# Substitutions in a minibinder against S23 ribosomal protein

The target was S23 ribosomal protein from Firmicutes bacterium CAG:822: MTEKLKVINDFKKTILYLDKIIINFPGNERVLKDKISNSMYEVLECMYMANEVNNYNRILYQKKIISKIKMIDFYLKISLDKKYISYKKYQKVCKHLLDNLKLIYGWIRYEKIS

The starting binder had 83 residues: MKSNKEIMKEKIEKYAKIFKKLLKLFSSDDDDSEEGIKLFAKAAKYLFDKNISNELNEEALDKFEDDLRVLFFRFFLLYFDVA

Here is the predicted structure of the unmutated complex.
């Protein structure tokens, strides 16, 4: 399995987990829920775009992925502060995001070598 | 048979090795890499000291590693750039 295919498939699993988390947010919390949802799908879009472009533009999309994952972490910390998620659930999402970042950095390193 | 204290130290060493290796591969600045390693070790020691004052069992070791993983994730986000 190529590095880029593995990155995409692994992040789709993260999306499924995030969906399960945000569906349980209070009904009147629309903004934070939308921010997390939009950000996670924008990451997936950037992953698809990185596969379609040349090396220079690919690095820019890879940097966008990292930036959006930082924003997802920020939204999750707000969600934790508002008690929409438990610290245990936050820890589990951090594990998923860390695994995603390892694959993204592996993908970047592979392209520098080749 | 390893003590809980020894298991916690081994986990810190595991994550510190991974962090150092990744910084060598993906850091944009050697000075930031050294500072990052130092700060990670300091934060991991703080986490170790807080948990060693508590009764340690398998549940406490799992909680410690979960906390260590969050620490590593946050340091990963701060120090790993695409060059």
């Amino acid at each position: 399995m190529t590095e880029k295919l593995k990155v995409i498939n692994d992040f789709k699993k993260t999306i499924l987990y995030l969906d399960k988390i945000i569906i349980n947010f209070p009904g009147n919390e629309r903004v934070l829920k939308d921010k997390i949802s939009n950000s996670m799908y924008e990451v997936l879009e950037c992953m698809y775009m990185a596969n379609e472009v040349n090396n220079y533009n690919r690095i820019l999309y890879q940097k966008k992925i990292i930036s959006k994952i930082k924003m997802i972490d920020f939204y999750l910390k707000i969600s934790l502060d508002k008690k929409y998620i438990s610290y245990k659930k936050y820890q589990k999402v951090c594990k998923h995001l860390l695994d995603n970042l390892k694959l993204i950095y592996g993908w970047i390193r592979y392209e520098k070598i080749s | 048979m390893k003590s809980n204290k020894e298991i916690m130290k081994e986990k810190i060493e595991k994550y510190a090795k991974i962090f150092k290796k990744l910084l060598k591969l993906f850091s944009s600045d050697d000075d930031d890499s050294e500072e990052g390693i130092k700060l990670f070790a300091k934060a991991a020691k703080y986490l170790f000291d807080k948990n060693i004052s508590n009764e340690l069992n398998e549940e406490a070791l799992d909680k410690f590693e979960d906390d260590l993983r969050v620490l590593f994730f946050r340091f990963f986000l701060l120090y790993f750039d695409v060059a």

The site was a helical face where target C94, L97, L98, L101 and Y105 lay among lysines and other polar residues. The binder approached it with helix 3, the following loop and part of helix 1. All structures and binding outcomes here were computed, and none was measured. Each variant was built on the best design so far, the incumbent.

## R74H/F80I

Binder R74 hydrogen-bonded to target Y90 near the like-charged K77, and loop residue F80 contacted target Y105. Predicted affinity improved, and both substitutions were kept. H74 retained the Y90 bond and added one to target D73, while I80 preserved the Y105 contacts. Relief of repulsion probably helped, though neither change was tested alone.

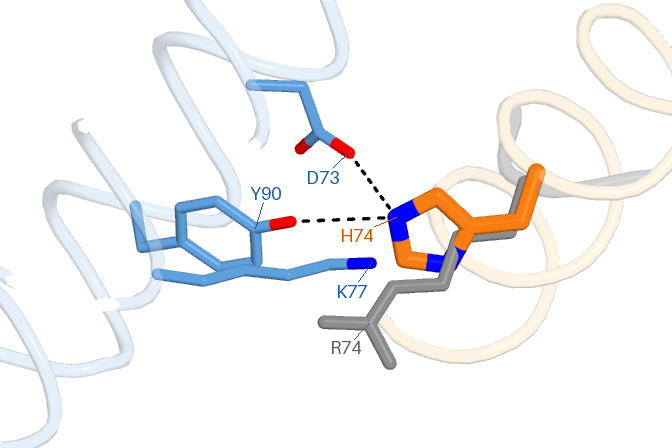
R74H with target D73, K77 and Y90; in close-ups, old side chains are gray, new ones orange and target residues blue. Only one of the repeated predictions is pictured each time, with dashes for its possible hydrogen bonds; the text follows the consensus of the predictions, so the two can differ.

## K63D

Binder K63, on helix 3, only grazed target Q91. With K63D, predicted binding came out much stronger, and this became the incumbent. D63 formed a salt bridge with target K88, so the reversed charge apparently suited this basic edge.

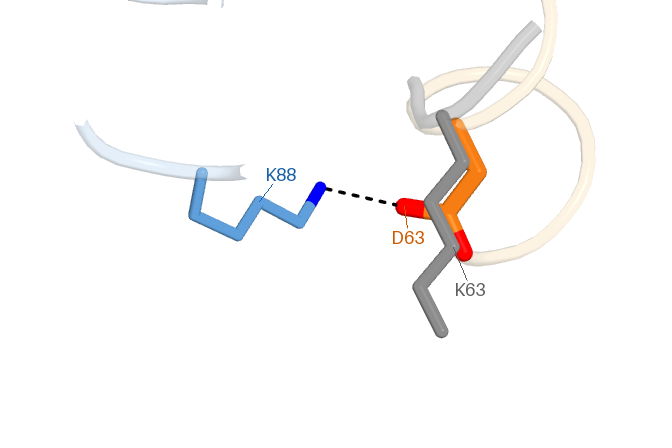
K63D with target K88.

## R69Q/F73Y/I80Y

Binder R69 rested on target K95 and L98, F73 on D73, C94, L97, L98 and L101, and I80 on Y105. The modelled binding declined sharply. Q69 lost L98, Y73 hydrogen-bonded to target D73, and Y80 reached I66 and I108 but lost the backbone bond to Y105. A hydroxyl in the greasy patch may have been costly, but the changes were not separated.

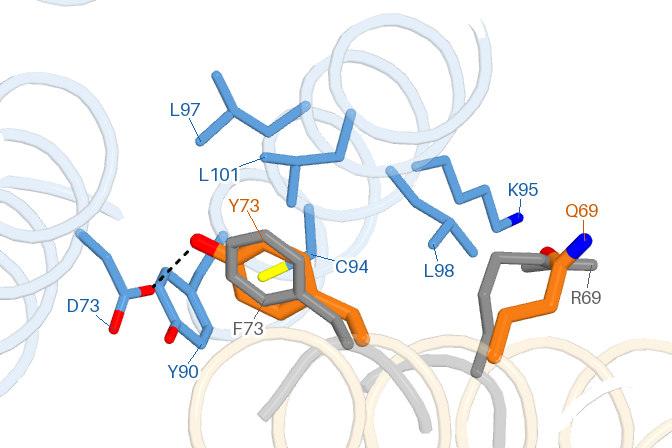
F73Y and R69Q with target D73, C94, K95, L98 and L101.

## F73G/F76Y/V82A

Binder F73 and F76 covered target L98 and L101, while V82 met target I59, K63, Y105 and I108. The variant looked like a far worse binder in the prediction, with no reliable placement. Glycine and alanine presumably gave up too much hydrophobic surface, and glycine can also weaken a helix.

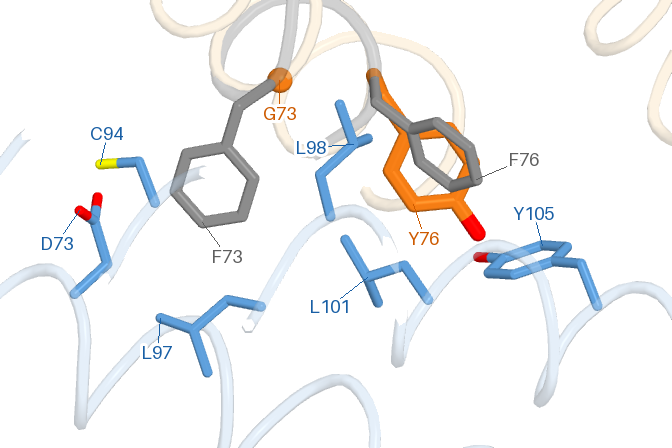
F73G and F76Y, laid onto the earlier pose, with target L98, L101 and Y105.

## D67S/R69Y

Binder D67 hydrogen-bonded to target Y87 and Q91, and R69 lay against K95 and L98. The predicted hold on the target was much weaker. S67 kept only the Q91 bond, while Y69 touched the same residues as arginine. The lost Y87 bond seems an incomplete explanation, since glutamate at 67 also lacked it.

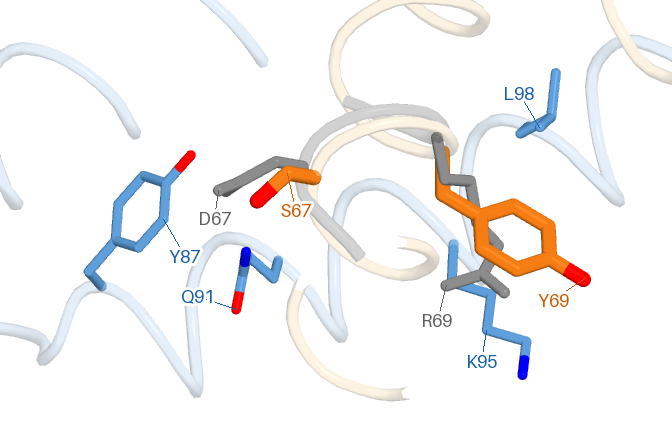
R69Y and D67S with target Y87, Q91, K95 and L98.

## D31K

Binder D31, on helix 2, had no persistent target contact. D31K gave a roughly equivalent predicted binder and was not kept. Lysine also made no steady contact, which probably explains the indifference to charge.

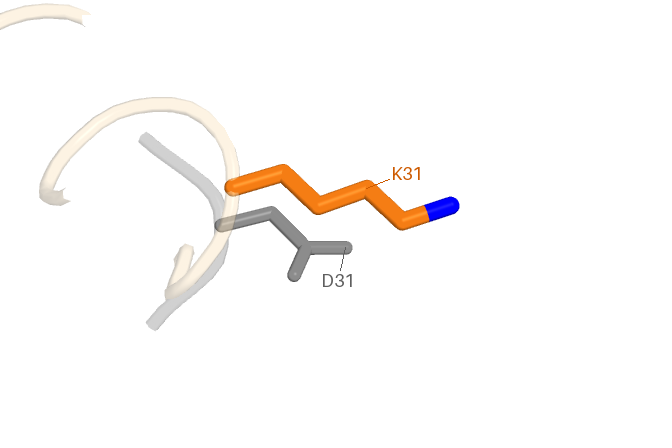
D31K, with no target residue near enough to draw.

## D67E

This substitution lengthened the binder acid that bonded to target Y87 and Q91. Predicted affinity was essentially unchanged, and the incumbent stayed. E67 merely brushed Q91, and binder D66 lost its packing there, suggesting that these contacts were individually dispensable.

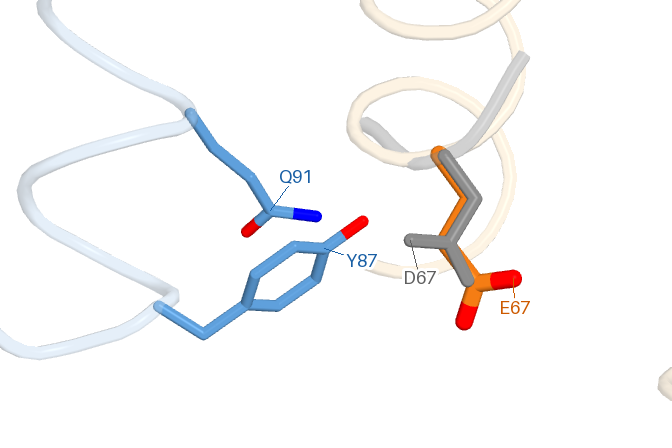
D67E with target Y87 and Q91.

## L25W/V70I/H74N

Binder L25 touched target R109, V70 sat against Q91 and C94, and H74 bonded to D73 and Y90. Computed binding came out far weaker, without a dependable pose. Extra bulk at 25 or 70, or the lost histidine ring, could each have been responsible.

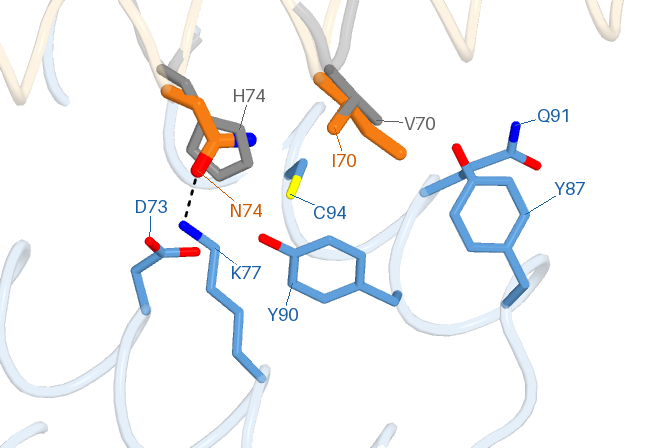
V70I and H74N with target D73, Y90, Q91 and C94.

## D67I/F73K

Binder D67 bonded to target Y87 and Q91, and F73 occupied the patch around L97. Predicted binding fell steeply, and no convincing complex emerged. Putting a charge among leucines was the likelier problem, although isoleucine also removed a polar group.

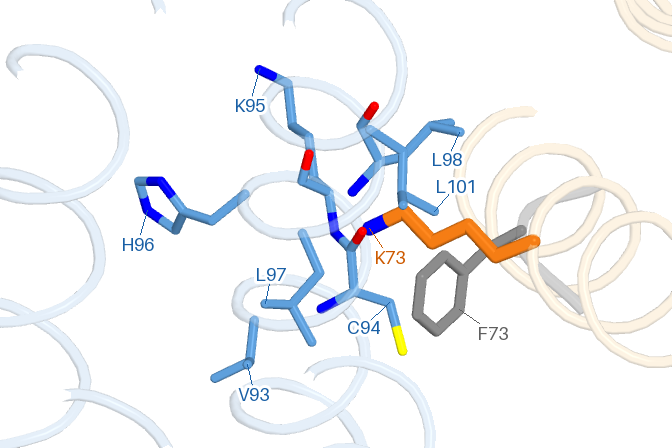
F73K, laid onto the earlier pose, with target C94, L97, L98 and L101.

## F73N/F76Y

Both binder phenylalanines contacted target L98 and L101, with F76 extending to Y105. This variant looked much worse in the model, and its position was uncertain. Small, polar asparagine probably could not replace the ring, while the tyrosine's share remained unknown.

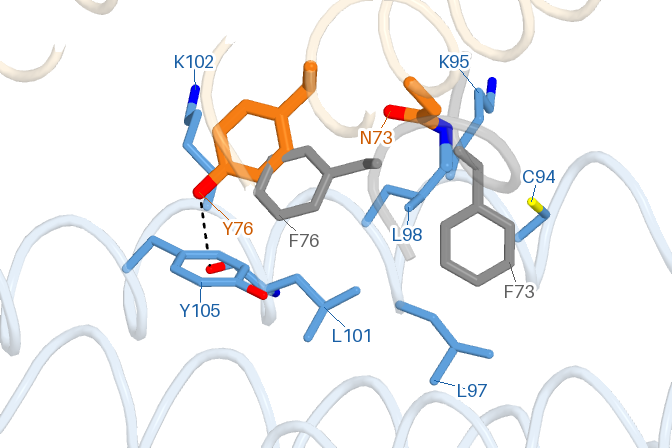
F73N and F76Y with target L97, L98, L101 and Y105.

## F73H

Here binder F73, with its contacts to target C94 and the leucines, was changed alone. The predicted hold was far weaker, again with no trustworthy pose. Histidine is aromatic but smaller and more polar, so the patch seemed to require a nonpolar ring.

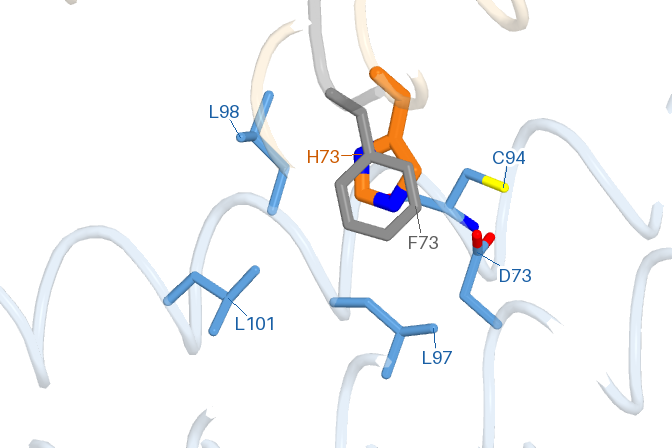
F73H with target C94, L97, L98 and L101.

## L77Y/V82W

Binder L77 lay against target K70, D73 and L101, and V82 near target K63 and I108. The pair made a much poorer predicted binder that could not be placed with confidence. Both replacements were larger, so crowding was plausible at either position.

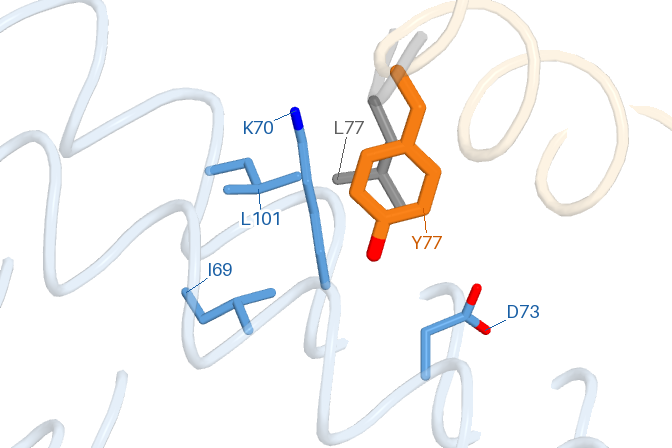
L77Y with target I69, K70, D73 and L101.

## F72W

Binder F72, on helix 3, touched target L98. Predicted affinity was greatly reduced. W72 also reached target K102, but binder F76 lost L98, L77 lost L101, and binder K21 approached the like-charged target R109. The larger ring may have shifted the surrounding packing.

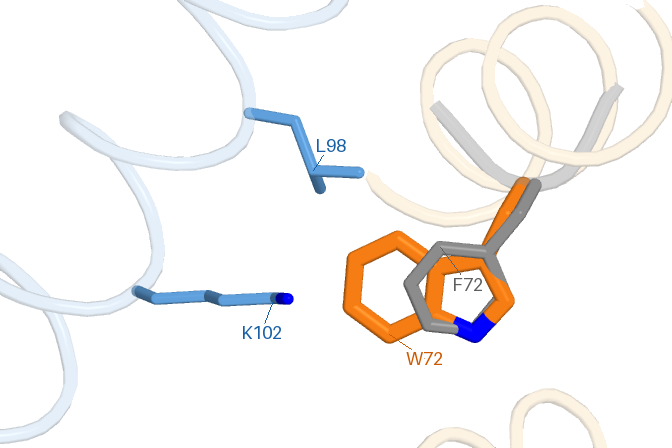
F72W with target L98 and K102.

## F76R

Binder F76 covered target L98, L101 and Y105. With arginine, modelled binding came out much weaker. R76 kept the leucines but lost Y105, and binder F26 lost target R109. A positive charge was probably unwelcome on this hydrophobic surface beside target K102.

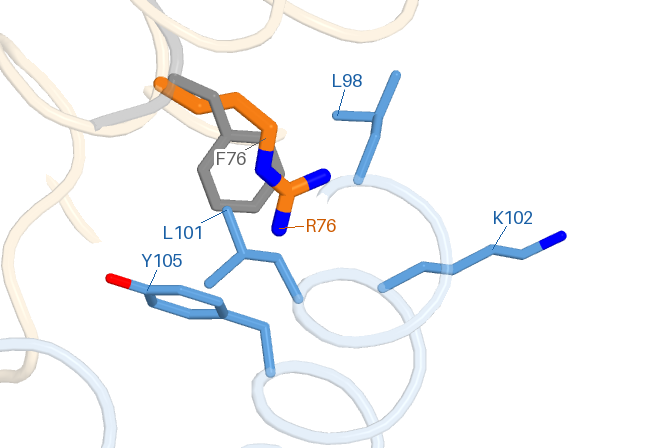
F76R with target L98, L101, K102 and Y105.

## I18E/L25E

On binder helix 1, I18 had no steady target contact and L25 leaned on target R109. Predicted binding improved, giving a new incumbent. E18 formed a salt bridge with target K102, and E25 formed one with R109 while still packing against it. Binder D63 also gained a bond to target Q91. Charge complementarity likely helped, with the credit unresolved between the two.

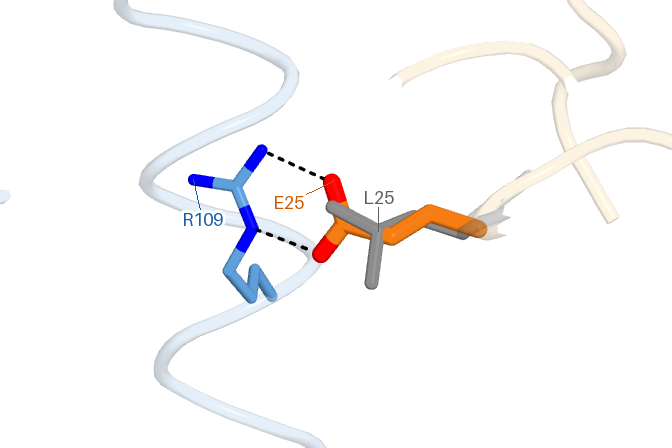
L25E with target R109.

## F26Y/D67E/F76M

Binder F26 touched target Y105 and R109, D67 bonded to Y87 and Q91, and F76 met L101 and Y105. The variant looked like a worse binder computationally. Y26 added a bond to the Y105 backbone and M76 kept its partners, but binder D63, D66 and E67 all lost or loosened contact with target Q91. D67E alone had been neutral, so the contacts identified no clear culprit.

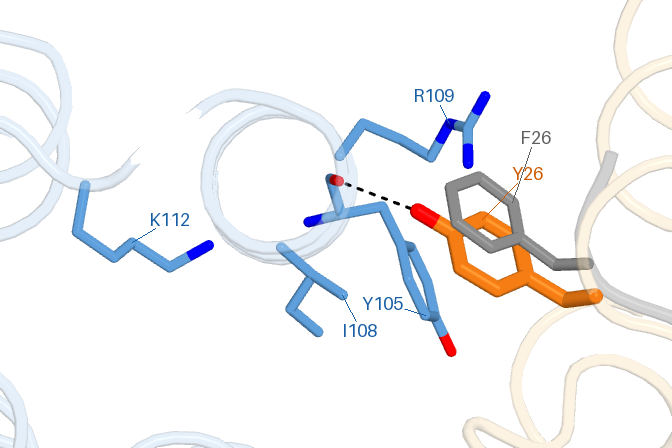
F26Y with target Y105, I108, R109 and K112.

## F26M/F72L

Binder F26 rested on target Y105 and R109, and F72 on L98 and K102. The predicted hold was about unchanged, and the pair was not kept. M26 retained Y105 and L72 retained L98, suggesting that smaller hydrophobic side chains sufficed here.

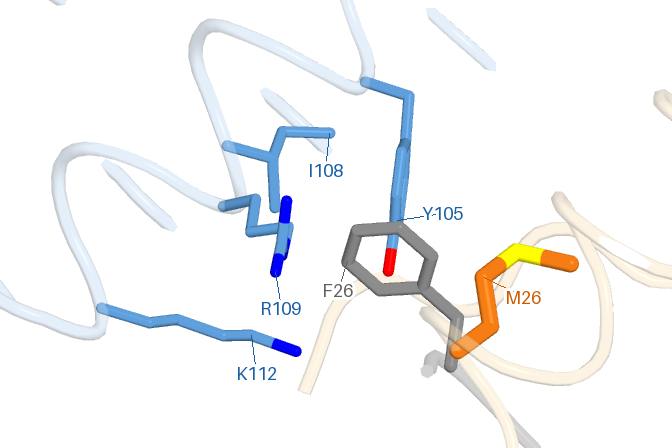
F26M with target Y105, I108, R109 and K112.

## E25V/H74D

Binder E25 paired with target R109, and H74 bonded to target D73 and Y90. These substitutions made a poorer predicted binder. V25 lost the salt bridge, while D74 gained one with target K77 but lost the histidine's bonds and sat near target D73. The lost bridge and the acid–acid repulsion could both have contributed.

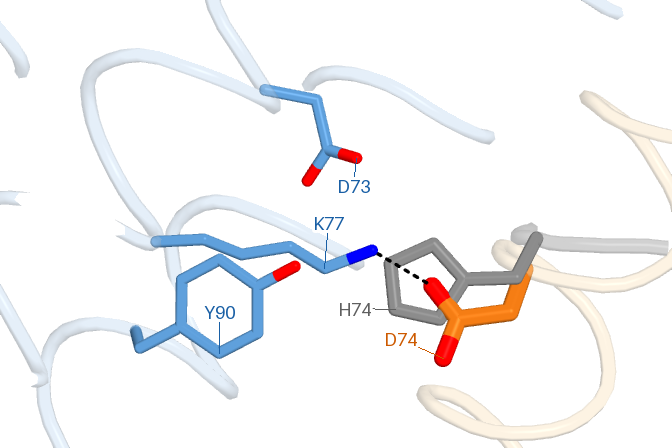
H74D with target D73, K77 and Y90.

## K20E/F76M/I80F

Binder K20 had no steady target contact, F76 met target L101 and Y105, and I80 contacted Y105. Predicted affinity improved, and all three were kept. M76 additionally reached target K102, F80 packed on Y105 without the backbone bond, and E20 made no lasting contact. Better packing or a more negative binder may have helped, but F76M had also appeared in a weaker variant, so it cannot be credited alone.

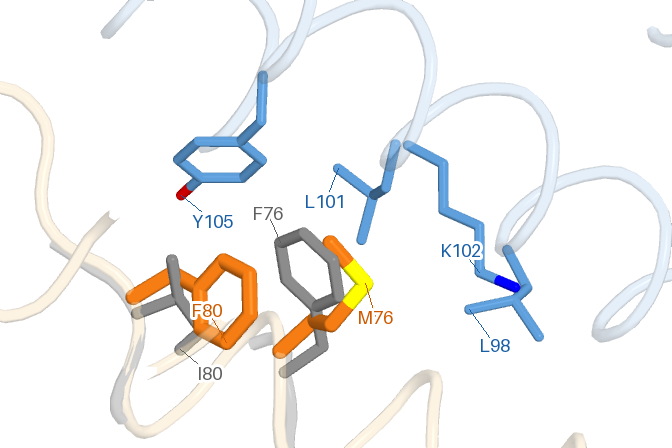
F76M and I80F with target L98, L101, K102 and Y105.

## The resulting design

The best design carried I18E/K20E/L25E/K63D/R74H/F76M, with position 80 back at phenylalanine. It had a confidently modelled interface and was predicted to bind far better than the start.

Its sequence was: MKSNKEIMKEKIEKYAKEFEKLLKEFSSDDDDSEEGIKLFAKAAKYLFDKNISNELNEEALDDFEDDLRVLFFHFMLLYFDVA

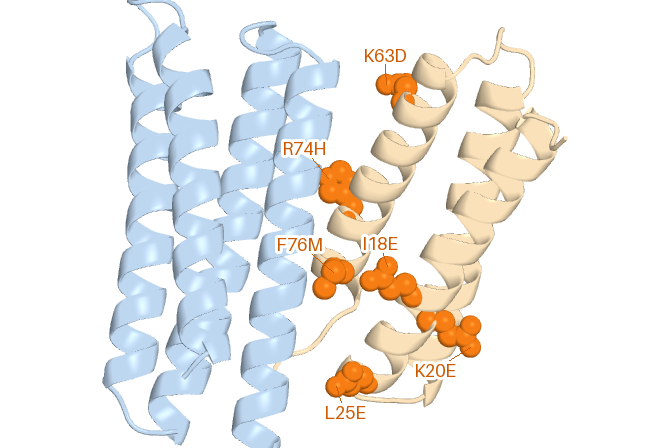
The final complex, with the target pale blue, the binder pale orange and side chains differing from the start as orange spheres.

## What the target wants

The predictions favored a hydrophobic center built on binder F73, against target C94, L97, L98 and L101. Every variant that replaced it fared much worse. Around it, they favored phenylalanine or methionine at 76, phenylalanine or leucine at 72, and hydrophobic residues at 26 and 80 against target Y105. Binder R69, V70, L77 and V82 were best retained, though they were changed only in combinations.

At the rim, the predictions favored acids facing the target's basic residues, most clearly binder D63 with K88, and also E18 with K102 and E25 with R109. Binder D66 paired with K88 and K92, and 67 accepted either acid. Position 74, between target D73 and K77, did best with histidine. The predictions argued against polar or tiny residues at 73, arginine at 76, tryptophan at 72 and, less certainly, an acid at 74 or extra bulk at 77 and 82.